# Fitting a helical minibinder to a basic surface of YjbR

A loop proline, followed directly by a lysine and an arginine, was the landmark of this site on the YjbR protein from Actinomycetes. A 91-residue minibinder lay against it and the neighbouring loops, using its second and third helices.

Target sequence: MITADDVRRVAMALPRTEEKIVRDRVTFRVGRIVYIGISPDETSMGFAFPKEERPALIAAEPEKFHMPRPSDERYNWVRVWLGAIDETEMRELVEDAWRMVVPKRLHSLPGRHATP

Starting binder: MSREERVRVALAFLDAVHRRVPESDDFAYLRRELYKGGEAYLRGEISKREFLEYVDDVKDYVEVLEDKGKVKVQENEEAKRLYAKFLKLLQ

The two are predicted to dock like this:
């Protein structure tokens, strides 16, 4: 039930976030660091996540989380099936991914429209 | 300052940080993006303001690395000196 528009609404409220479409993929980034990427068919969302913790995450909930493409495995990145999560979990994943790519001084700021 | 000098200053600092965190694939990606942005800027394909967005992104991500304890710019003489020049790009 989580849609690309639901993800967009949450991501675009976070400071410094910009949307960019890359080869039919909706992505959200801070500067040039992408922290959210939605698959072209909008069934899966990639998000910034520590790669050292990725195997444990997937093992704990393999029906939700899955490996990124082989070309992305070297990055701090993992994917989730959007049909397997609700808005609360989606928001937590998006916000935590954003925290990975922005300085700590921004983590406490109130949400705002991120479009520069 | 010339376009060539701005690019050289930005890349010198980036390379100094990269030597301290060679294992950071996210930083290596950002480094490659700045190289592309620098080339576009040298060719006149993007403005100074657009190039300085790349510079600002590097500054912010270095701060992320410092927050995580991955790099301490002030504890490395070369990085410290290059950082001072780098910050002047944003003035």
């Amino acid at each position: 039930m989580i849609t690309a528009d639901d993800v967009r609404r949450v991501a675009m409220a976070l400071p410094r976030t910009e949307e960019k479409i890359v080869r039919d993929r909706v992505t959200f980034r801070v500067g040039r660091i992408v922290y959210i990427g939605i698959s072209p068919d909008e069934t899966s969302m990639g998000f910034a996540f520590p790669k050292e913790e990725r195997p444990a995450l997937i093992a704990a909930e393999p029906e939700k989380f899955h490996m990124p493409r082989p070309s992305d495995e070297r990055y701090n990145w993992v994917r989730v099936w959007l049909g397997a999560i609700d808005e609360t979990e989606m928001r937590e994943l998006v916000e935590d991914a954003w925290r990975m790519v922005v300085p700590k001084r921004l983590h406490s700021l109130p949400g705002r429209h991120a479009t520069p | 300052m010339s376009r060539e000098e701005r690019v050289r200053v930005a890349l010198a600092f980036l390379d100094a940080v990269h030597r301290r965190v060679p294992e950071s694939d996210d930083f290596a990606y950002l480094r490659r993006e700045l190289y592309k942005g620098g080339e576009a800027y040298l060719r006149g394909e993007i403005s100074k303001r657009e190039f300085l967005e790349y510079v600002d992104d590097v500054k912010d991500y270095v701060e992320v690395l410092e927050d995580k304890g991955k790099v301490k710019v002030q504890e490395n003489e070369e990085a410290k000196r290059l950082y001072a020049k780098f910050l002047k790009l944003l003035q």

All structures and outcomes here came from computation, with no affinity ever measured. Each round made one mutation in the running best and was judged against it.

## Around the target's Arg32

In round 1, glutamate in place of the binder's Tyr29 was predicted to destabilize the complex. From helix 2, the tyrosine had hydrogen-bonded to the backbone of target Arg32 and rested against target Ile33. The variant could not be placed reliably, but a short, charged side chain was probably a poor substitute for a ring beside isoleucine.

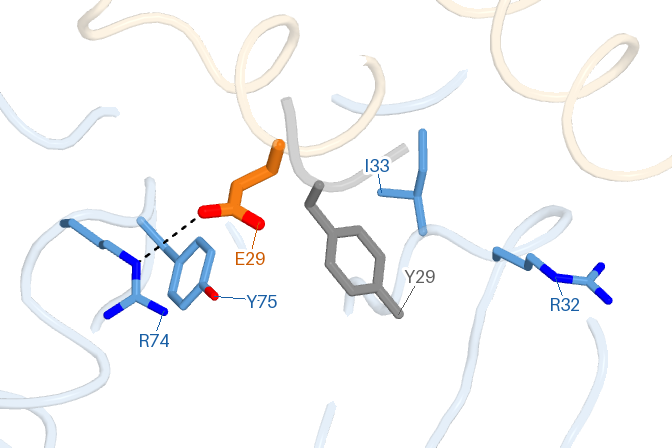
Glutamate (orange) in place of binder Tyr29 (gray), with target Arg32, Ile33, Arg74 and Tyr75 in blue. These views use one predicted model apiece and draw its polar contacts as dashes; the text follows the consensus of the predictions, so the two can differ.

Round 2 put alanine in place of Asp57 on binder helix 3, which was expected to hurt. The aspartate had lain against target Gly31 and Arg32, forming salt bridges with target Arg16 and Arg32. No dependable pose emerged with alanine, plausibly because a methyl group cannot pair with either arginine.

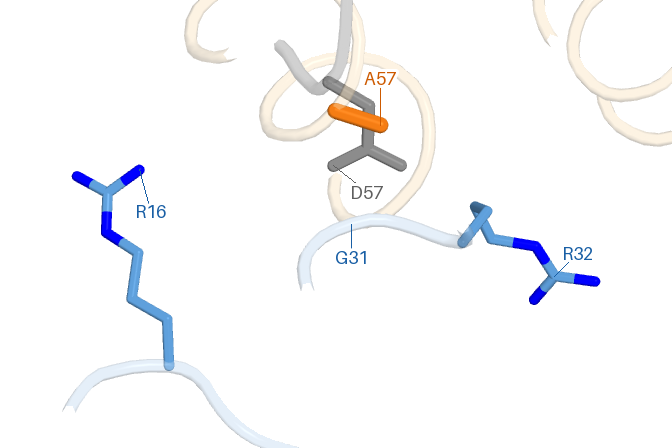
Alanine in place of binder Asp57, beside target Arg16, Gly31 and Arg32.

## Helix 3 and the target's Pro103 loop

Glutamine in place of binder Glu63, in round 3, was predicted to destabilize the complex. The glutamate had touched target Pro103 while forming a salt bridge with target Arg105. Glutamine has nearly the same shape, so the missing charge was the likely cause, although the variant's own contacts were uncertain.

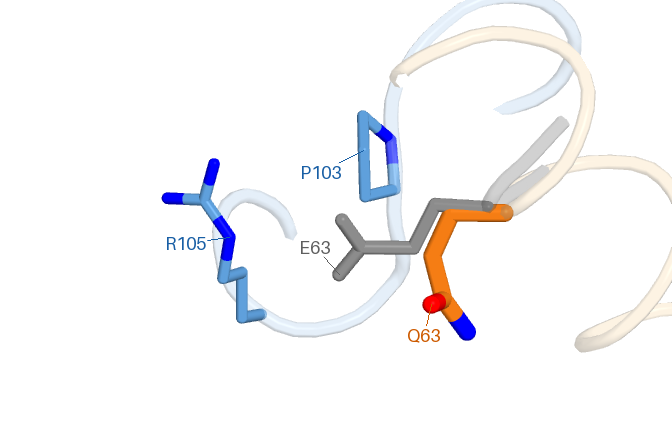
Glutamine in place of binder Glu63, with target Pro103 and Arg105.

Round 4 tried glutamate in place of binder Val64 and was expected to hurt badly. The valine had made nonpolar contact with target Val102 and Pro103. The variant found no convincing placement, perhaps because a carboxylate there would have to shed water without gaining a partner.

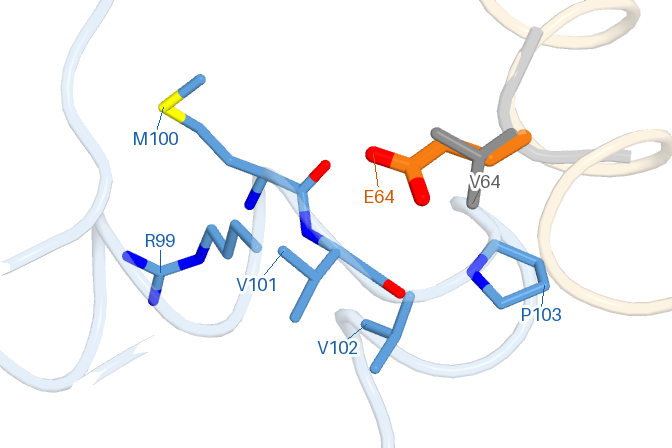
Glutamate in place of binder Val64, laid onto the earlier design's pose beside target Arg99 through Pro103.

With isoleucine in place of binder Tyr61, round 5 gave a complex predicted to be less stable. The tyrosine had no consistent contact with the target and the variant's pose was unresolved, so the contacts did not explain this result.

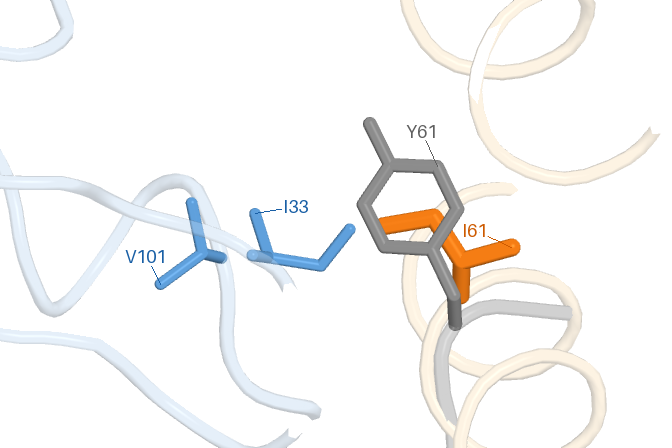
Isoleucine in place of binder Tyr61, with target Ile33 and Val101.

In round 6, lysine in place of binder Glu63 was predicted to destabilize the complex severely. The pose was unreliable, but the mutation removed the acid paired with target Arg105 and supplied a like charge. Repulsion could explain why it fared worse than glutamine. The starting design remained the running best.

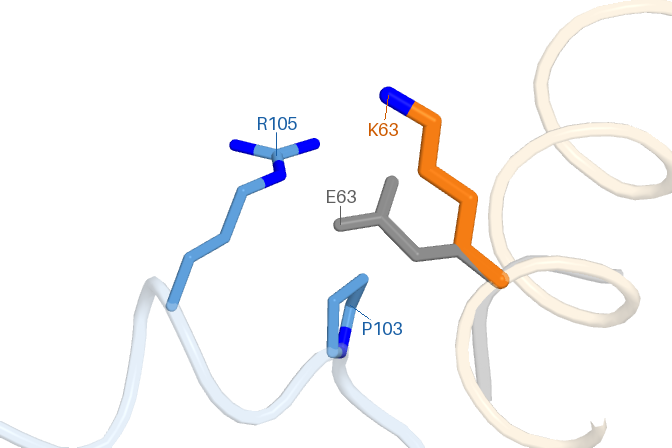
Lysine in place of binder Glu63, overlaid on the earlier design's pose with target Pro103 and Arg105.

## Helix 2 and the target's Asn76

Round 7 put glutamate in place of binder Asp26, and this was expected to help greatly. Aspartate had offered a hydrogen bond to target Asn76. Glutamate kept that interaction, also bonded to the asparagine's backbone, and settled against target Tyr75 and Asn76. Nearby, binder Tyr29 gained close contact with target Arg32. The extra methylene apparently let the same acidic group reach the loop more comfortably. Glu26 was carried forward.

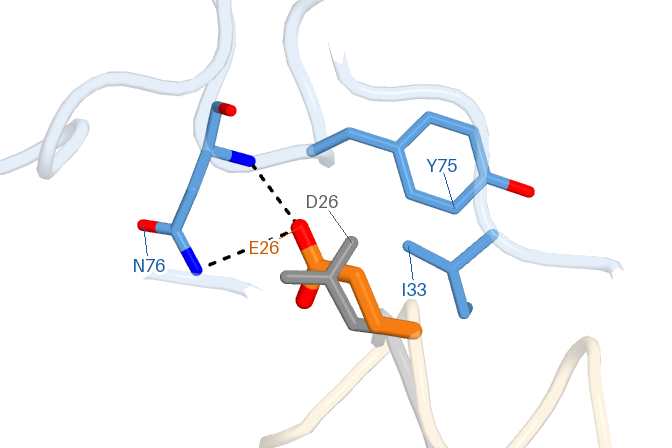
Glutamate in place of binder Asp26, with target Ile33, Tyr75 and Asn76.

## Along helix 3, from target Arg16 to Lys104

Leucine in place of binder Asp60, in round 8, was predicted to stabilize the complex substantially. The aspartate had formed salt bridges with target Arg16 and Arg105, whereas leucine leaned on target Pro103. Binder Val64 also gained contact with target Val101, while binder Tyr54 lost a hydrogen bond to target Arg32.

Exposed salt bridges often yield little net energy, because both partners are already well solvated. Covering the proline ring with a nonpolar side chain was presumably worth more here. Leu60 joined Glu26 in the running best.

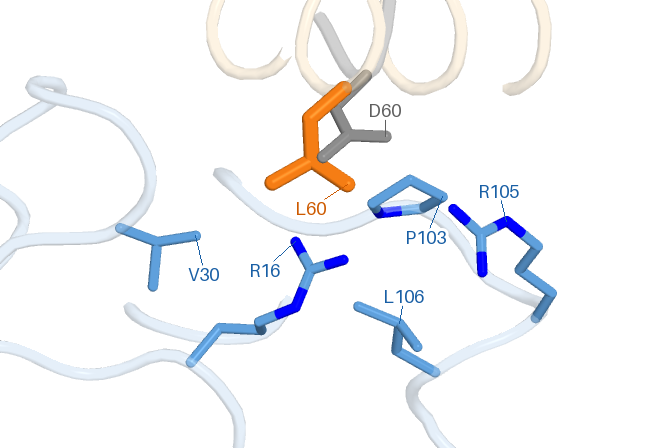
Leucine in place of binder Asp60, among target Arg16, Val30, Pro103, Arg105 and Leu106.

In round 9, tyrosine in place of binder Glu63 was expected to hurt a great deal. The glutamate had still been touching target Pro103 and pairing with target Arg105. Aromatic rings can stack well on proline, but this variant had no trustworthy pose, suggesting that a ring could not make up for the charge.

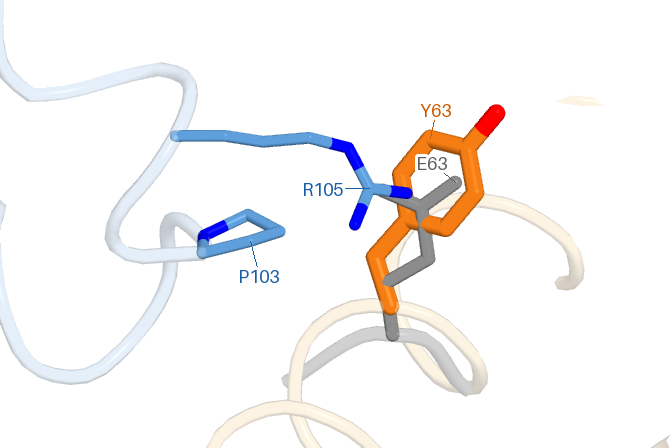
Tyrosine in place of binder Glu63, near target Pro103 and Arg105.

Methionine in place of binder Leu60 left predicted stability about the same in round 10. It kept the contact with target Pro103 and extended to target Arg16 and Val30, while binder Tyr61 lost a contact it had by then made with target Ile33. Either nonpolar side chain seemed adequate, and touching more residues brought no clear benefit. Leucine stayed.

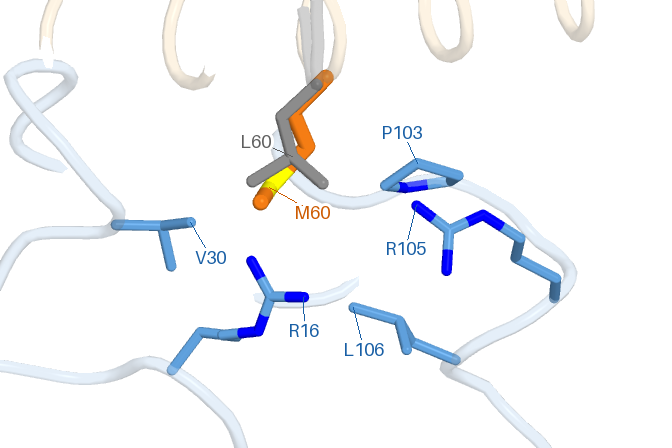
Methionine in place of binder Leu60, with target Arg16, Val30 and Pro103.

Round 11 introduced arginine in place of binder Glu63, which was predicted to be strongly destabilizing. The arginine still lay against target Pro103, but the salt bridge to target Arg105 gave way to two positive charges close together. This supported the electrostatic reading of the lysine result.

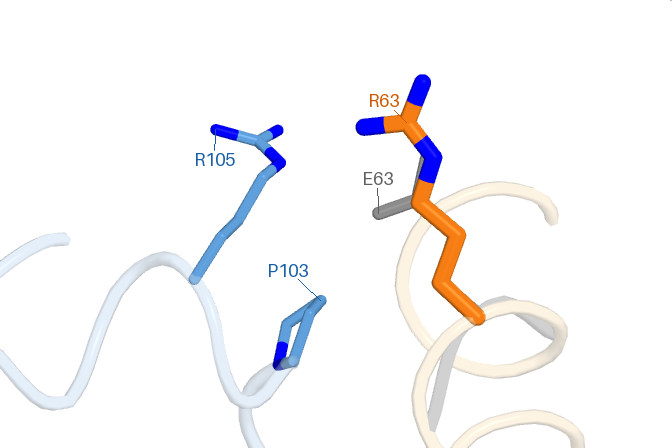
Arginine in place of binder Glu63, beside target Pro103 and Arg105.

Valine in place of binder Glu63, in round 12, was expected to hurt severely. It preserved contact with target Pro103 but could not pair with target Arg105, and binder Val64 lost touch with target Val101. Trading an acid for a nonpolar group had paid off at position 60, only one helical turn away. Here the charge appeared to matter more, perhaps because Glu63 had become that arginine's only salt-bridge partner on the binder.

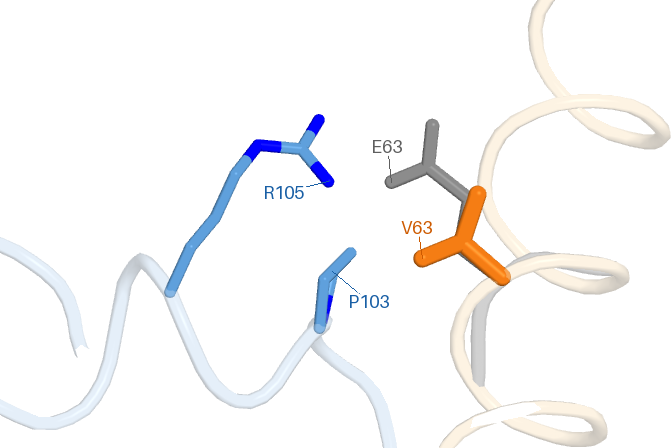
Valine in place of binder Glu63, with target Pro103 and Arg105.

In round 13, glutamate in place of binder Asp56 made no appreciable difference to the prediction. The aspartate had only grazed target Arg16, and the longer acid held no persistent target contact, so little seemed to be at stake. Asp56 was retained.

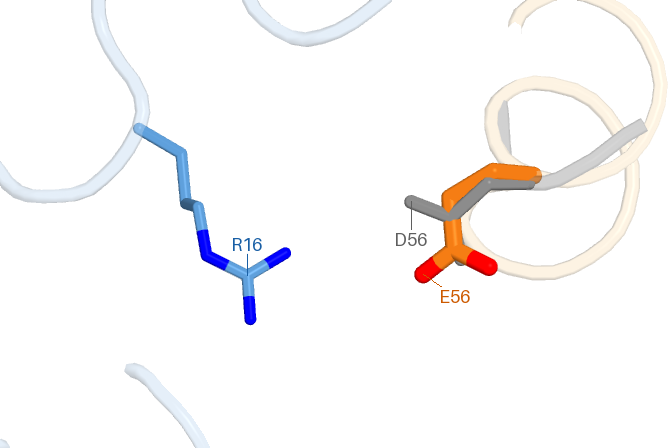
Glutamate in place of binder Asp56, with target Arg16.

Round 14 put arginine in place of binder Asp67 and was predicted to destabilize the complex sharply. The aspartate had sat against target Lys104 and hydrogen-bonded to its backbone. Arginine's side chain cannot accept such a bond, and it would bring positive charge to an already basic stretch. Either could have contributed, though the variant's placement was too uncertain to tell.

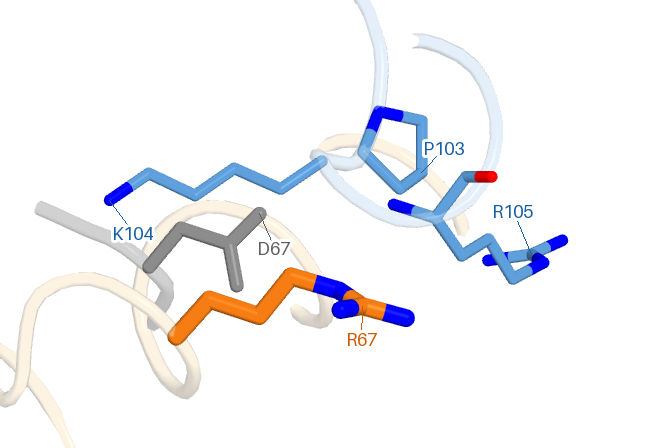
Arginine in place of binder Asp67, near target Pro103, Lys104 and Arg105.

Isoleucine in place of binder Val64, in round 15, was expected to hurt considerably. Both residues touched target Val101, Val102 and Pro103. Elsewhere, target Ile33 gained contact with binder Tyr29 and lost it with binder Tyr61. Target Arg32 picked up a salt bridge from binder Glu33 and a hydrogen bond from binder Tyr54, and the binder's own Arg32 was no longer close to target Arg74.

These mostly favorable-looking changes did not account for the outcome. One possibility was that the extra carbon disturbed a snug fit against the loop. Valine was kept.

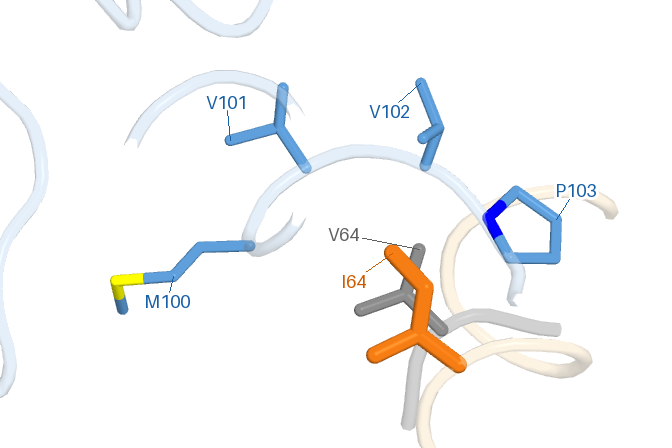
Isoleucine in place of binder Val64, with target Met100, Val101, Val102 and Pro103.

## Helix 2 beside the target's Arg74 and Tyr75

In round 16, alanine in place of binder Asp25 was expected to help. The aspartate had formed a salt bridge with target Lys51 and rested against target Arg74 and Tyr75. Alanine gave up the bridge but kept the other contacts. It may have been cheaper to tuck against the loop, and alanine generally favors helices, though the contacts alone did not establish a cause. Ala25 was carried forward.

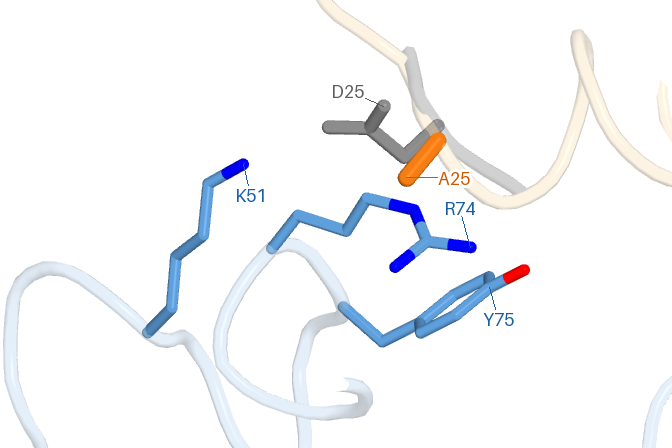
Alanine in place of binder Asp25, with target Lys51, Arg74 and Tyr75.

## The whole interface

The best design overall combined Ala25, Glu26 and Leu60. Its interface was modelled with confidence, and its complex was predicted to be far more stable than the starting one.

Final binder: MSREERVRVALAFLDAVHRRVPESAEFAYLRRELYKGGEAYLRGEISKREFLEYVDDVKLYVEVLEDKGKVKVQENEEAKRLYAKFLKLLQ

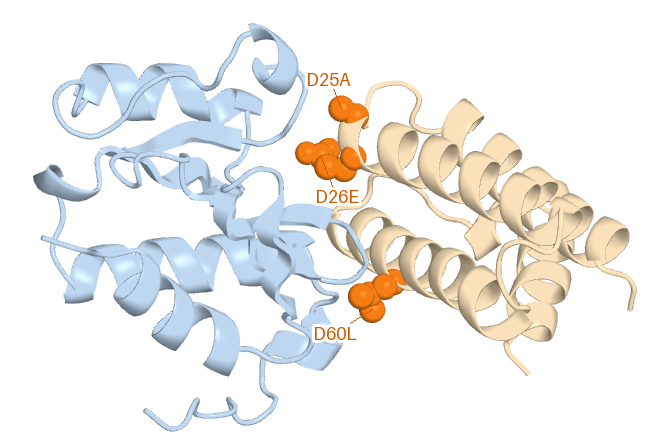
The final complex, with the target in pale blue, the binder in pale orange and side chains that differ from the start as orange spheres.

On binder helix 3, the predictions favored acids at particular places: Asp57 for target Arg32, Glu63 for target Arg105, and Asp67 for the backbone of target Lys104. Between them, they favored nonpolar cover for target Pro103, with leucine or methionine at binder position 60 and valine at 64. On helix 2, they preferred a small, neutral alanine at 25, glutamate's reach toward target Asn76 at 26, and tyrosine over an acid at 29.

The changes to avoid, by the same predictions, were removing the negative charge at 57 or 63, adding a positive one at 63 or 67, enlarging or charging Val64, and exchanging Tyr61 for isoleucine. Basic as this surface was, the modelled complex did better without the acids at 25 and 60, so each salt bridge had to be judged in its own setting.